# Exploring a nanobody's interface with CheW

The target is the purine-binding chemotaxis protein CheW from Soehngenia longivitae.

Target sequence: MVQVIVFSLNNKLFAIPTNKVSEITKSVASIKVPNAPYWVEGLINLRGNVVTLLNLSKILSIDDGLCYNSIIILNYEDDLLGLLVDNVEQVLDIKEERIQILKKEDNQNIMGIIDIDNNIINVLDIEKLIGQIENKA

Starting nanobody, numbered sequentially along the chain: QVQLAESGGGLVQPGGSLRLSCSASGGSSVILTWGWYRQAPGKQRELVASIKVIGGGETNYADSVKGRFTISRDNVEKRVYLEMNNLKPEDTAVYYCNAEDIDGEYWGQGTQVTVSS

Predicted structure:
Amino acid sequence: MVQVIVFSLNNKLFAIPTNKVSEITKSVASIKVPNAPYWVEGLINLRGNVVTLLNLSKILSIDDGLCYNSIIILNYEDDLLGLLVDNVEQVLDIKEERIQILKKEDNQNIMGIIDIDNNIINVLDIEKLIGQIENKA
Amino acid sequence: QVQLAESGGGLVQPGGSLRLSCSASGGSSVILTWGWYRQAPGKQRELVASIKVIGGGETNYADSVKGRFTISRDNVEKRVYLEMNNLKPEDTAVYYCNAEDIDGEYWGQGTQVTVSS
Repeated sequence: MVQVIVFSLNNKLFAIPTNKVSEITKSVASIKVPNAPYWVEGLINLRGNVVTLLNLSKILSIDDGLCYNSIIILNYEDDLLGLLVDNVEQVLDIKEERIQILKKEDNQNIMGIIDIDNNIINVLDIEKLIGQIENKA
Repeated sequence: QVQLAESGGGLVQPGGSLRLSCSASGGSSVILTWGWYRQAPGKQRELVASIKVIGGGETNYADSVKGRFTISRDNVEKRVYLEMNNLKPEDTAVYYCNAEDIDGEYWGQGTQVTVSS
């Protein structure tokens, strides 16, 4: 069994495993960081902690989100990171065999899909995504 | 708007068991925390148990129910349960389902649990 968070970005559904997820919050205004990479939305204050807010649509090189209502907070290497997404839709406990593995010809950051009620959910490798942007920064 | 529906209350003898169930419907946000509260006549509403949805389901229990009550949840069906064992007359109360999402807190209408010999 694996637990995933299902969220939306520009009317597409994505999922990430929750093993690194700390919490989900409403979006708040961020403070811009001069000279930061374009996929850094800014900084937010989460109960006294400074958290870097990342724009996931820009990291994935897809069209911008529609509403950006939600932030998924991750624990990554002893730091908090925020992912800006449109909405968090579900938290699911699923059997790992339900994730259909895909070849990554167009986007290496999608490790599989889940099909629920004819809705295709793209499962992301979030640790690989974050590792890649750290190398490019 | 999230709507909560409880079931499973009733009359039981001391030492008996009951299982409460609560389901959520409606709303556009995902539920992040479930809770069971109770209110006996003439007393304030108190937390009985809570469970988080994200992760392994971190729980919190009132001292008076530890070891006797177990909270659990089903994230797929949007349900929460309270398994109540070794019931005592002092457990007699109206039990309320509680749910939180990022927008707010929601309450059920309550289900009566009566423990009487």

All structures and binding outcomes here are computed predictions, and none has been checked by experiment.

## CDR1 and CDR2

Q: In round 1, does S28V push the binder's affinity up or down?

A: Neither direction, the prediction suggests. Binder position 28, in CDR1, makes no lasting contact with CheW as serine or valine. Elsewhere, binder I54 loses touch with target V21 at no apparent cost. The starting design remains the reference, the best design so far.

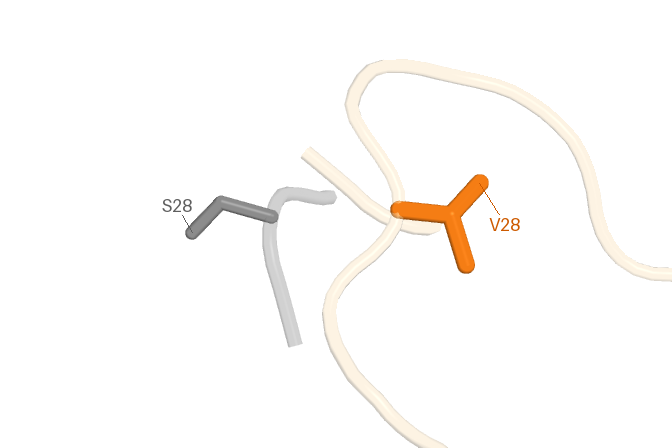
S28V, with the old side chain gray and the new one orange; target residues, blue in close-ups, are too distant to appear here. The close-ups each come from a single predicted structure, whose polar contacts are dashed; only those that persist from model to model count as bonds in the text.

Q: Does V30P/G55R, in round 2, make the association less stable?

A: No, predicted stability is about the same. Binder V30 rests against target Q90, while proline spreads along the strand from V88 to V91. In CDR2, R55 keeps glycine's backbone hydrogen bond to target Q3 and also reaches T18. Extra contact brings no clear benefit, so the reference stays.

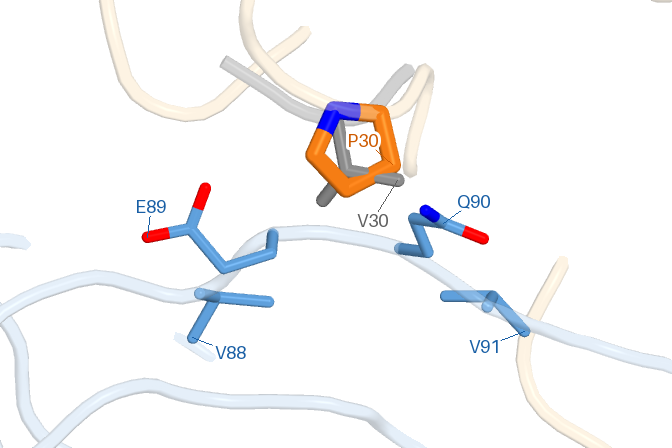
V30P beside target V88, E89, Q90 and V91.

Q: Round 3 tries L32F/G55R: better binder, worse binder, or equivalent?

A: A worse binder, by prediction. In the reference, CDR1's L32 lies against target I24 and binder G55 bonds to target Q3, but this variant cannot be placed reliably. Since G55R is tolerated in round 2, suspicion falls on the bulkier phenylalanine.

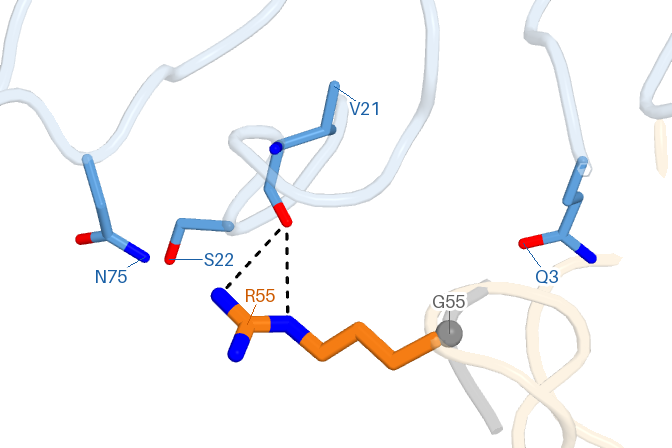
G55R near target Q3, V21 and S22.

Q: Would round 4's L32R hurt how the binder sticks?

A: Yes, it is predicted to hurt badly, and no trustworthy binding arrangement emerges. This substitution alone replaces the hydrophobic partner of target I24 with a long, charged side chain, which is probably costly to bury there.

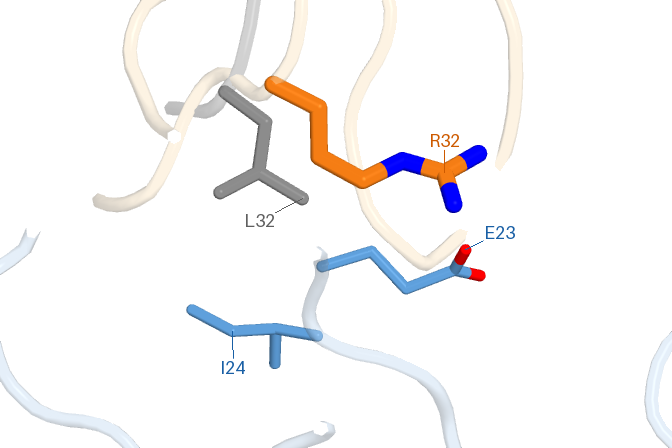
L32R beside target E23 and I24.

Q: Is L32G/I54L an upgrade in round 5?

A: No, a large predicted downgrade, with the binder's placement uncertain. Glycine removes the side chain that meets target I24, while leucine reshapes the CDR2 residue touching target T18, V21 and I24. Either could disturb this largely hydrophobic patch.

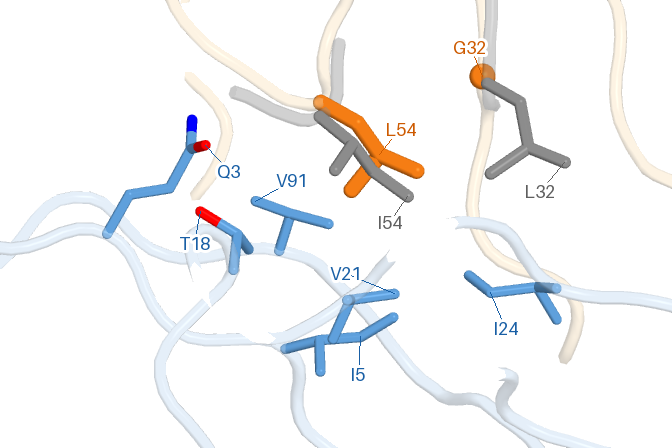
L32G/I54L with target residues including T18, V21 and I24.

## CDR3 and its neighboring loops

Q: Does binding survive round 6's D103E intact?

A: Yes, intact in the model. CDR3's D103 forms a salt bridge with target K26, and the longer glutamate preserves it while also leaning against the lysine. Either acid seems to serve, and the reference keeps D103.

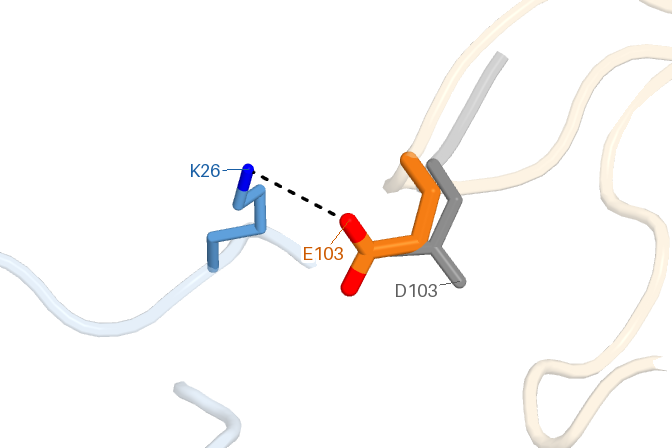
D103E next to target K26.

Q: Which way does I54E/I102H move affinity in round 7?

A: Down, and steeply, according to the prediction. Binder I54 normally meets target T18, V21 and I24, and CDR3's I102 covers target I24, T25 and K26. The variant has no dependable pose. Making both side chains more polar may spoil that packing, though their effects cannot be separated.

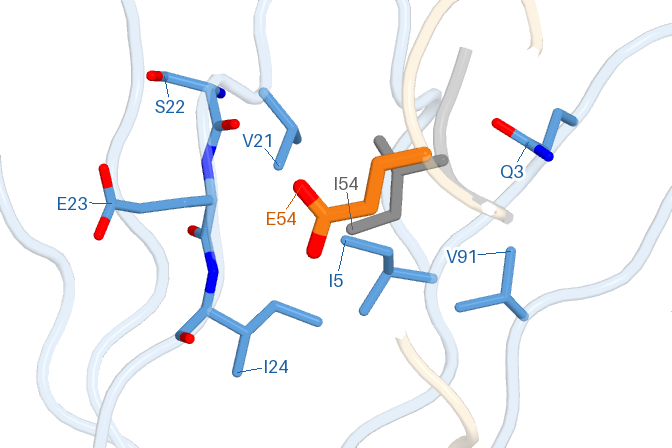
I54E, overlaid on the earlier pose, near target V21, E23 and I24.

Q: Does V30P/G55V destabilize the association in round 8?

A: Yes, the modelled association is far less stable, with no clear docking geometry. Round 2 has the same proline with arginine at binder position 55, which points to valine as the problem. Branching next to the backbone may hinder the shape that lets G55 bond to target Q3.

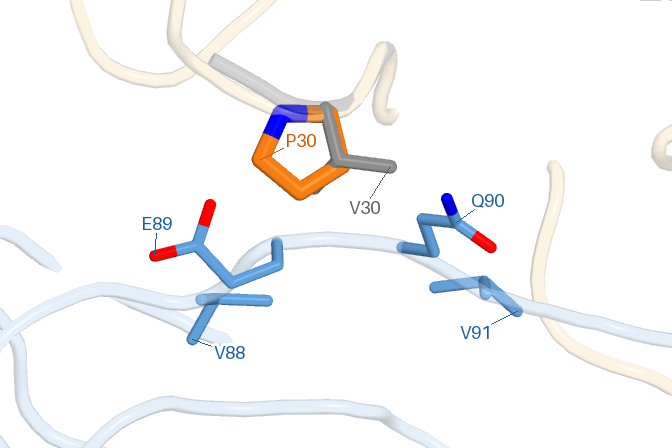
V30P, overlaid on the earlier pose, along target V88 to V91.

## CDR1 along the target's N87 to V91 strand

Q: How does V30A/G55R rate in round 9: better, worse or equivalent?

A: Better, as computed. Where binder V30 only touches target Q90, alanine nestles against V88 and Q90 and forms backbone-to-backbone hydrogen bonds with V88 and E89. Binder S28 and S29 gain bonds to target N87, suggesting that a smaller side chain lets CDR1 settle against the strand.

Binder R55 keeps the bond to target Q3, touches T18 and bonds to V21's backbone, while binder I54 loses its V21 contact. Both substitutions enter the new reference.

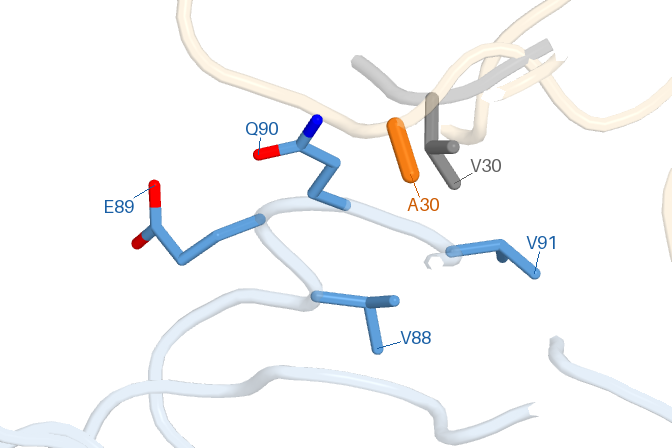
V30A against target V88, E89, Q90 and V91.

Q: Would A30H/I54Y, in round 10, hurt the binder's grip?

A: Yes, severe harm is predicted. The pose shifts: binder H30 contacts only target E89, and Y54 trades target T18 for the stretch from V21 to I24. Binder R55 gains bonds to the target backbone, but S28 and S29 lose target N87, and binder V53 loses its bond to target Q3. The larger rings plausibly push the loops out of position.

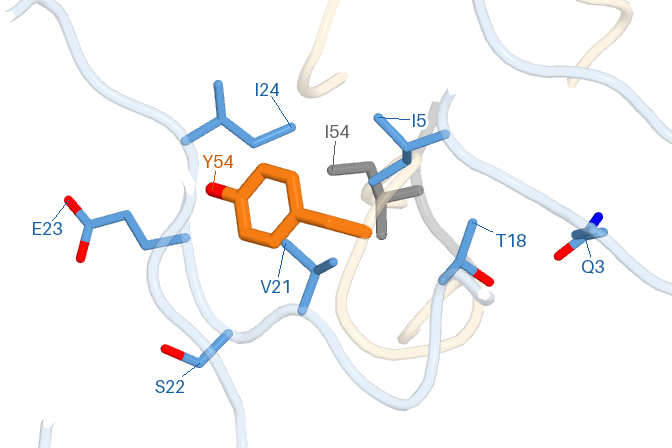
I54Y near target T18, V21, S22, E23 and I24.

Q: Is round 11's S29A/L32I an upgrade?

A: No, the model makes it a major downgrade and cannot settle on a pose. Alanine lacks the hydroxyl with which binder S29 bonds to target N87, and isoleucine changes the shape facing target I24. Either change could be responsible.

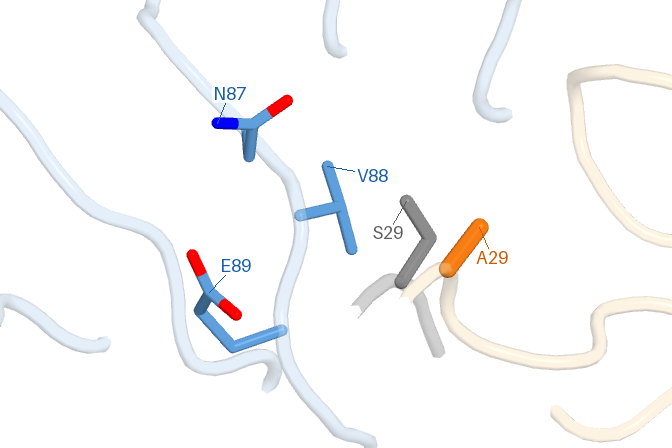
S29A beside target N87, V88 and E89.

## CDR1 and CDR3 together

Q: Does binding come through L32A/I102D intact in round 12?

A: No, it is expected to weaken greatly, and the complex is poorly defined. Alanine shortens the binder's reach toward target I24, while aspartate replaces the isoleucine lying against target T25 and K26. Any attraction to that lysine apparently fails to compensate.

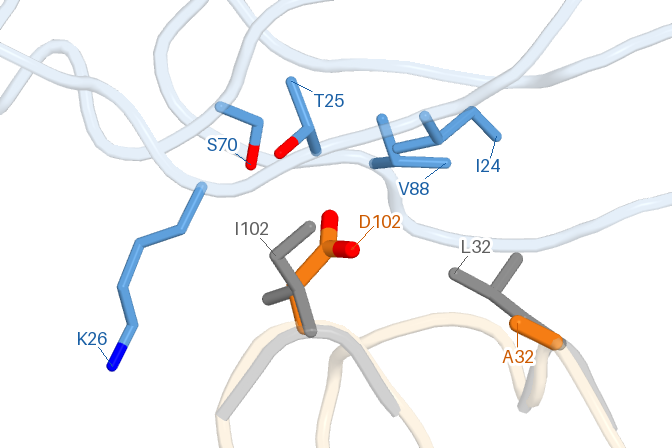
L32A/I102D, overlaid on the earlier pose, near target I24, T25 and K26.

Q: In round 13, does A30V/E100K send affinity up or down?

A: Down, in the prediction. Binder V30 touches target V88, E89 and Q90 but lacks alanine's backbone bonds. The bonds to target N87 vanish too, as does binder V53's bond to target Q3, although binder I54 and R55 gain contacts. CDR3 position 100 has no stable target contact either way, so valine is the likelier cause, though the charge reversal may contribute.

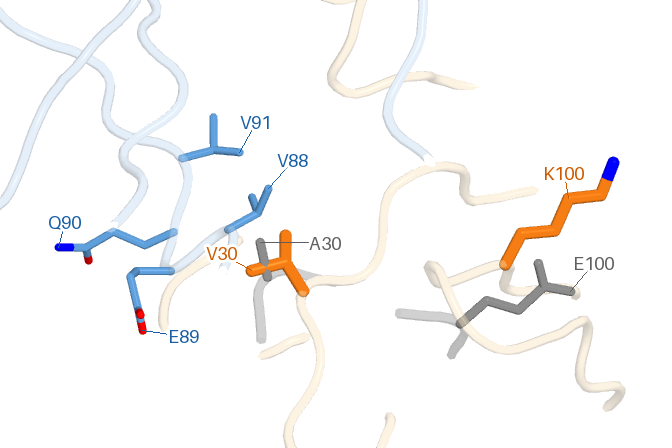
A30V/E100K with target V88, E89, Q90 and V91.

Q: Does round 14's L32N/I102L make the complex less stable?

A: Yes, much less stable as modelled, with no reliable placement. Asparagine puts a polar amide where the binder meets hydrophobic target I24, and leucine alters the branching beside target T25 and K26. Earlier rounds make L32N the stronger suspect, without clearing I102L.

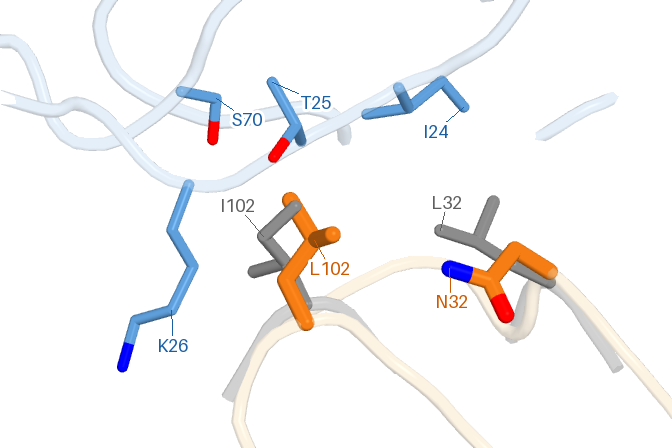
L32N/I102L near target I24, T25, K26 and S70.

## CDR2 beside target Q3

Q: Round 15 brings R55G: better binder, worse binder, or equivalent?

A: A better binder, the model says. Glycine gives up arginine's contacts with target T18 and V21 but retains the backbone bond to Q3. The binder's framework residues N75 and V76 gain backbone bonds to target Q90, perhaps because the nanobody seats more comfortably. This new reference differs from the start only by V30A, isolating that substitution as beneficial.

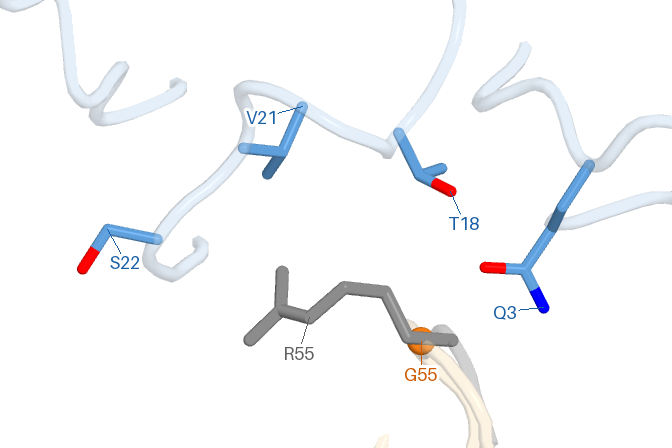
R55G near target Q3, T18, V21 and S22.

Q: Would V53I hurt the binder's hold in round 16?

A: Yes, it is predicted to hurt a great deal, leaving no convincing pose. Binder V53 fits against target V91 while its backbone bonds to target Q3. Isoleucine adds just one carbon, so the site seems to have little spare room.

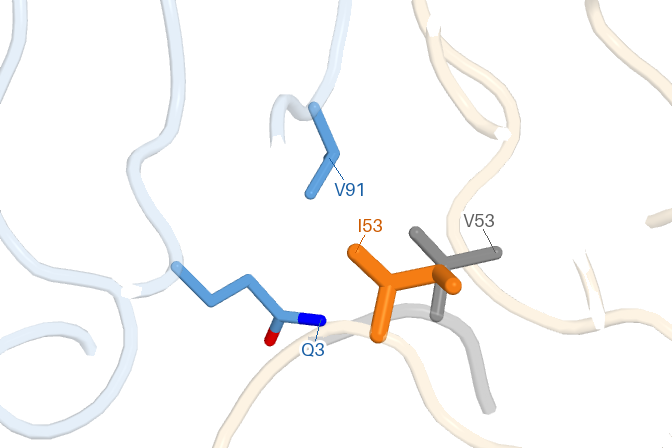
V53I beside target Q3 and V91.

Q: Is S29I/G55T an upgrade in round 17?

A: No, a steep computed downgrade, with the binding geometry unresolved. Isoleucine cannot reproduce binder S29's side-chain bond to target N87. Threonine, like valine in round 8, branches beside the backbone that bonds to target Q3. Both are plausible causes.

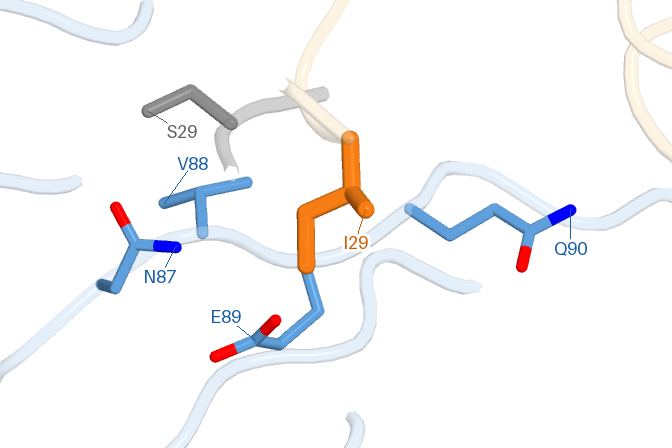
S29I, overlaid on the earlier pose, near target N87 to Q90.

## CDR3 beside target K26

Q: Does binding survive D101N/I102Q intact in round 18?

A: Yes, and it is predicted to improve. Binder I102 lies across target I24, T25 and K26. Glutamine keeps the K26 contact and hydrogen-bonds to target S70 and the backbone of N69, even as binder D103 loses its salt bridge. Binder position 101 has no persistent contact before or after. Glutamine's reach to polar partners probably helps, but removing D101's charge could matter too. Both substitutions carry forward.

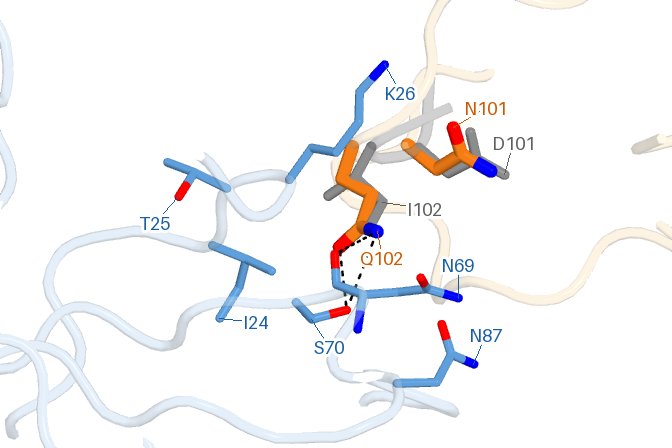
D101N/I102Q with target residues including K26, N69 and S70.

## The whole interface

The best design overall is V30A/D101N/I102Q, predicted to bind far better than the start and with a confidently modelled interface.

Final sequence: QVQLAESGGGLVQPGGSLRLSCSASGGSSAILTWGWYRQAPGKQRELVASIKVIGGGETNYADSVKGRFTISRDNVEKRVYLEMNNLKPEDTAVYYCNAENQDGEYWGQGTQVTVSS

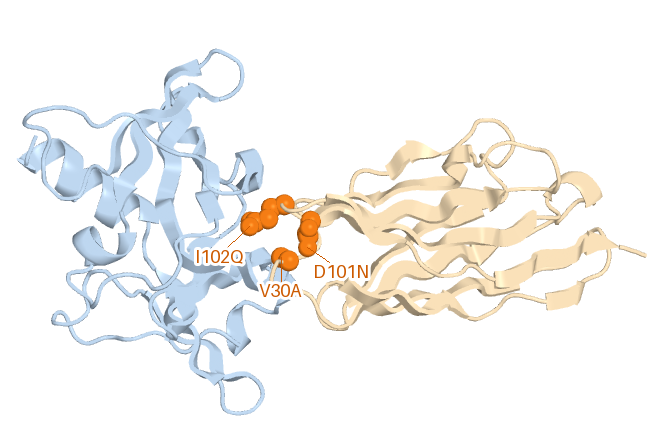
The final complex, with CheW pale blue, the binder pale orange and side chains that differ from the start as orange spheres.

Along the target's N87 to V91 strand, the predictions favor a small alanine at binder position 30, which allows backbone pairing with target V88 while binder S28 and S29 bond to target N87. The framework helps as well: binder N75, V76 and K78 meet target Q90, and N75 also bonds to target D93.

They also favor closely fitted hydrophobic side chains: binder L32 against target I24, binder V53 against target V91, and binder I54 against target T18. Glycine is the best residue tried at binder position 55, where the backbone alone reaches target Q3. In CDR3, the preference is for Q102, together with N101, offering a polar tip to target N69 and S70. The salt bridge to target K26 appears dispensable in that setting.

The changes to avoid are arginine at binder position 32, even slightly more bulk at 53, and probably branching next to the backbone at 55. Every other replacement of binder S29, L32 or I54 also fares worse, although always alongside a second substitution. On this surface, the predictions appear to reward close fit and well-placed hydrogen bonds more than larger side chains.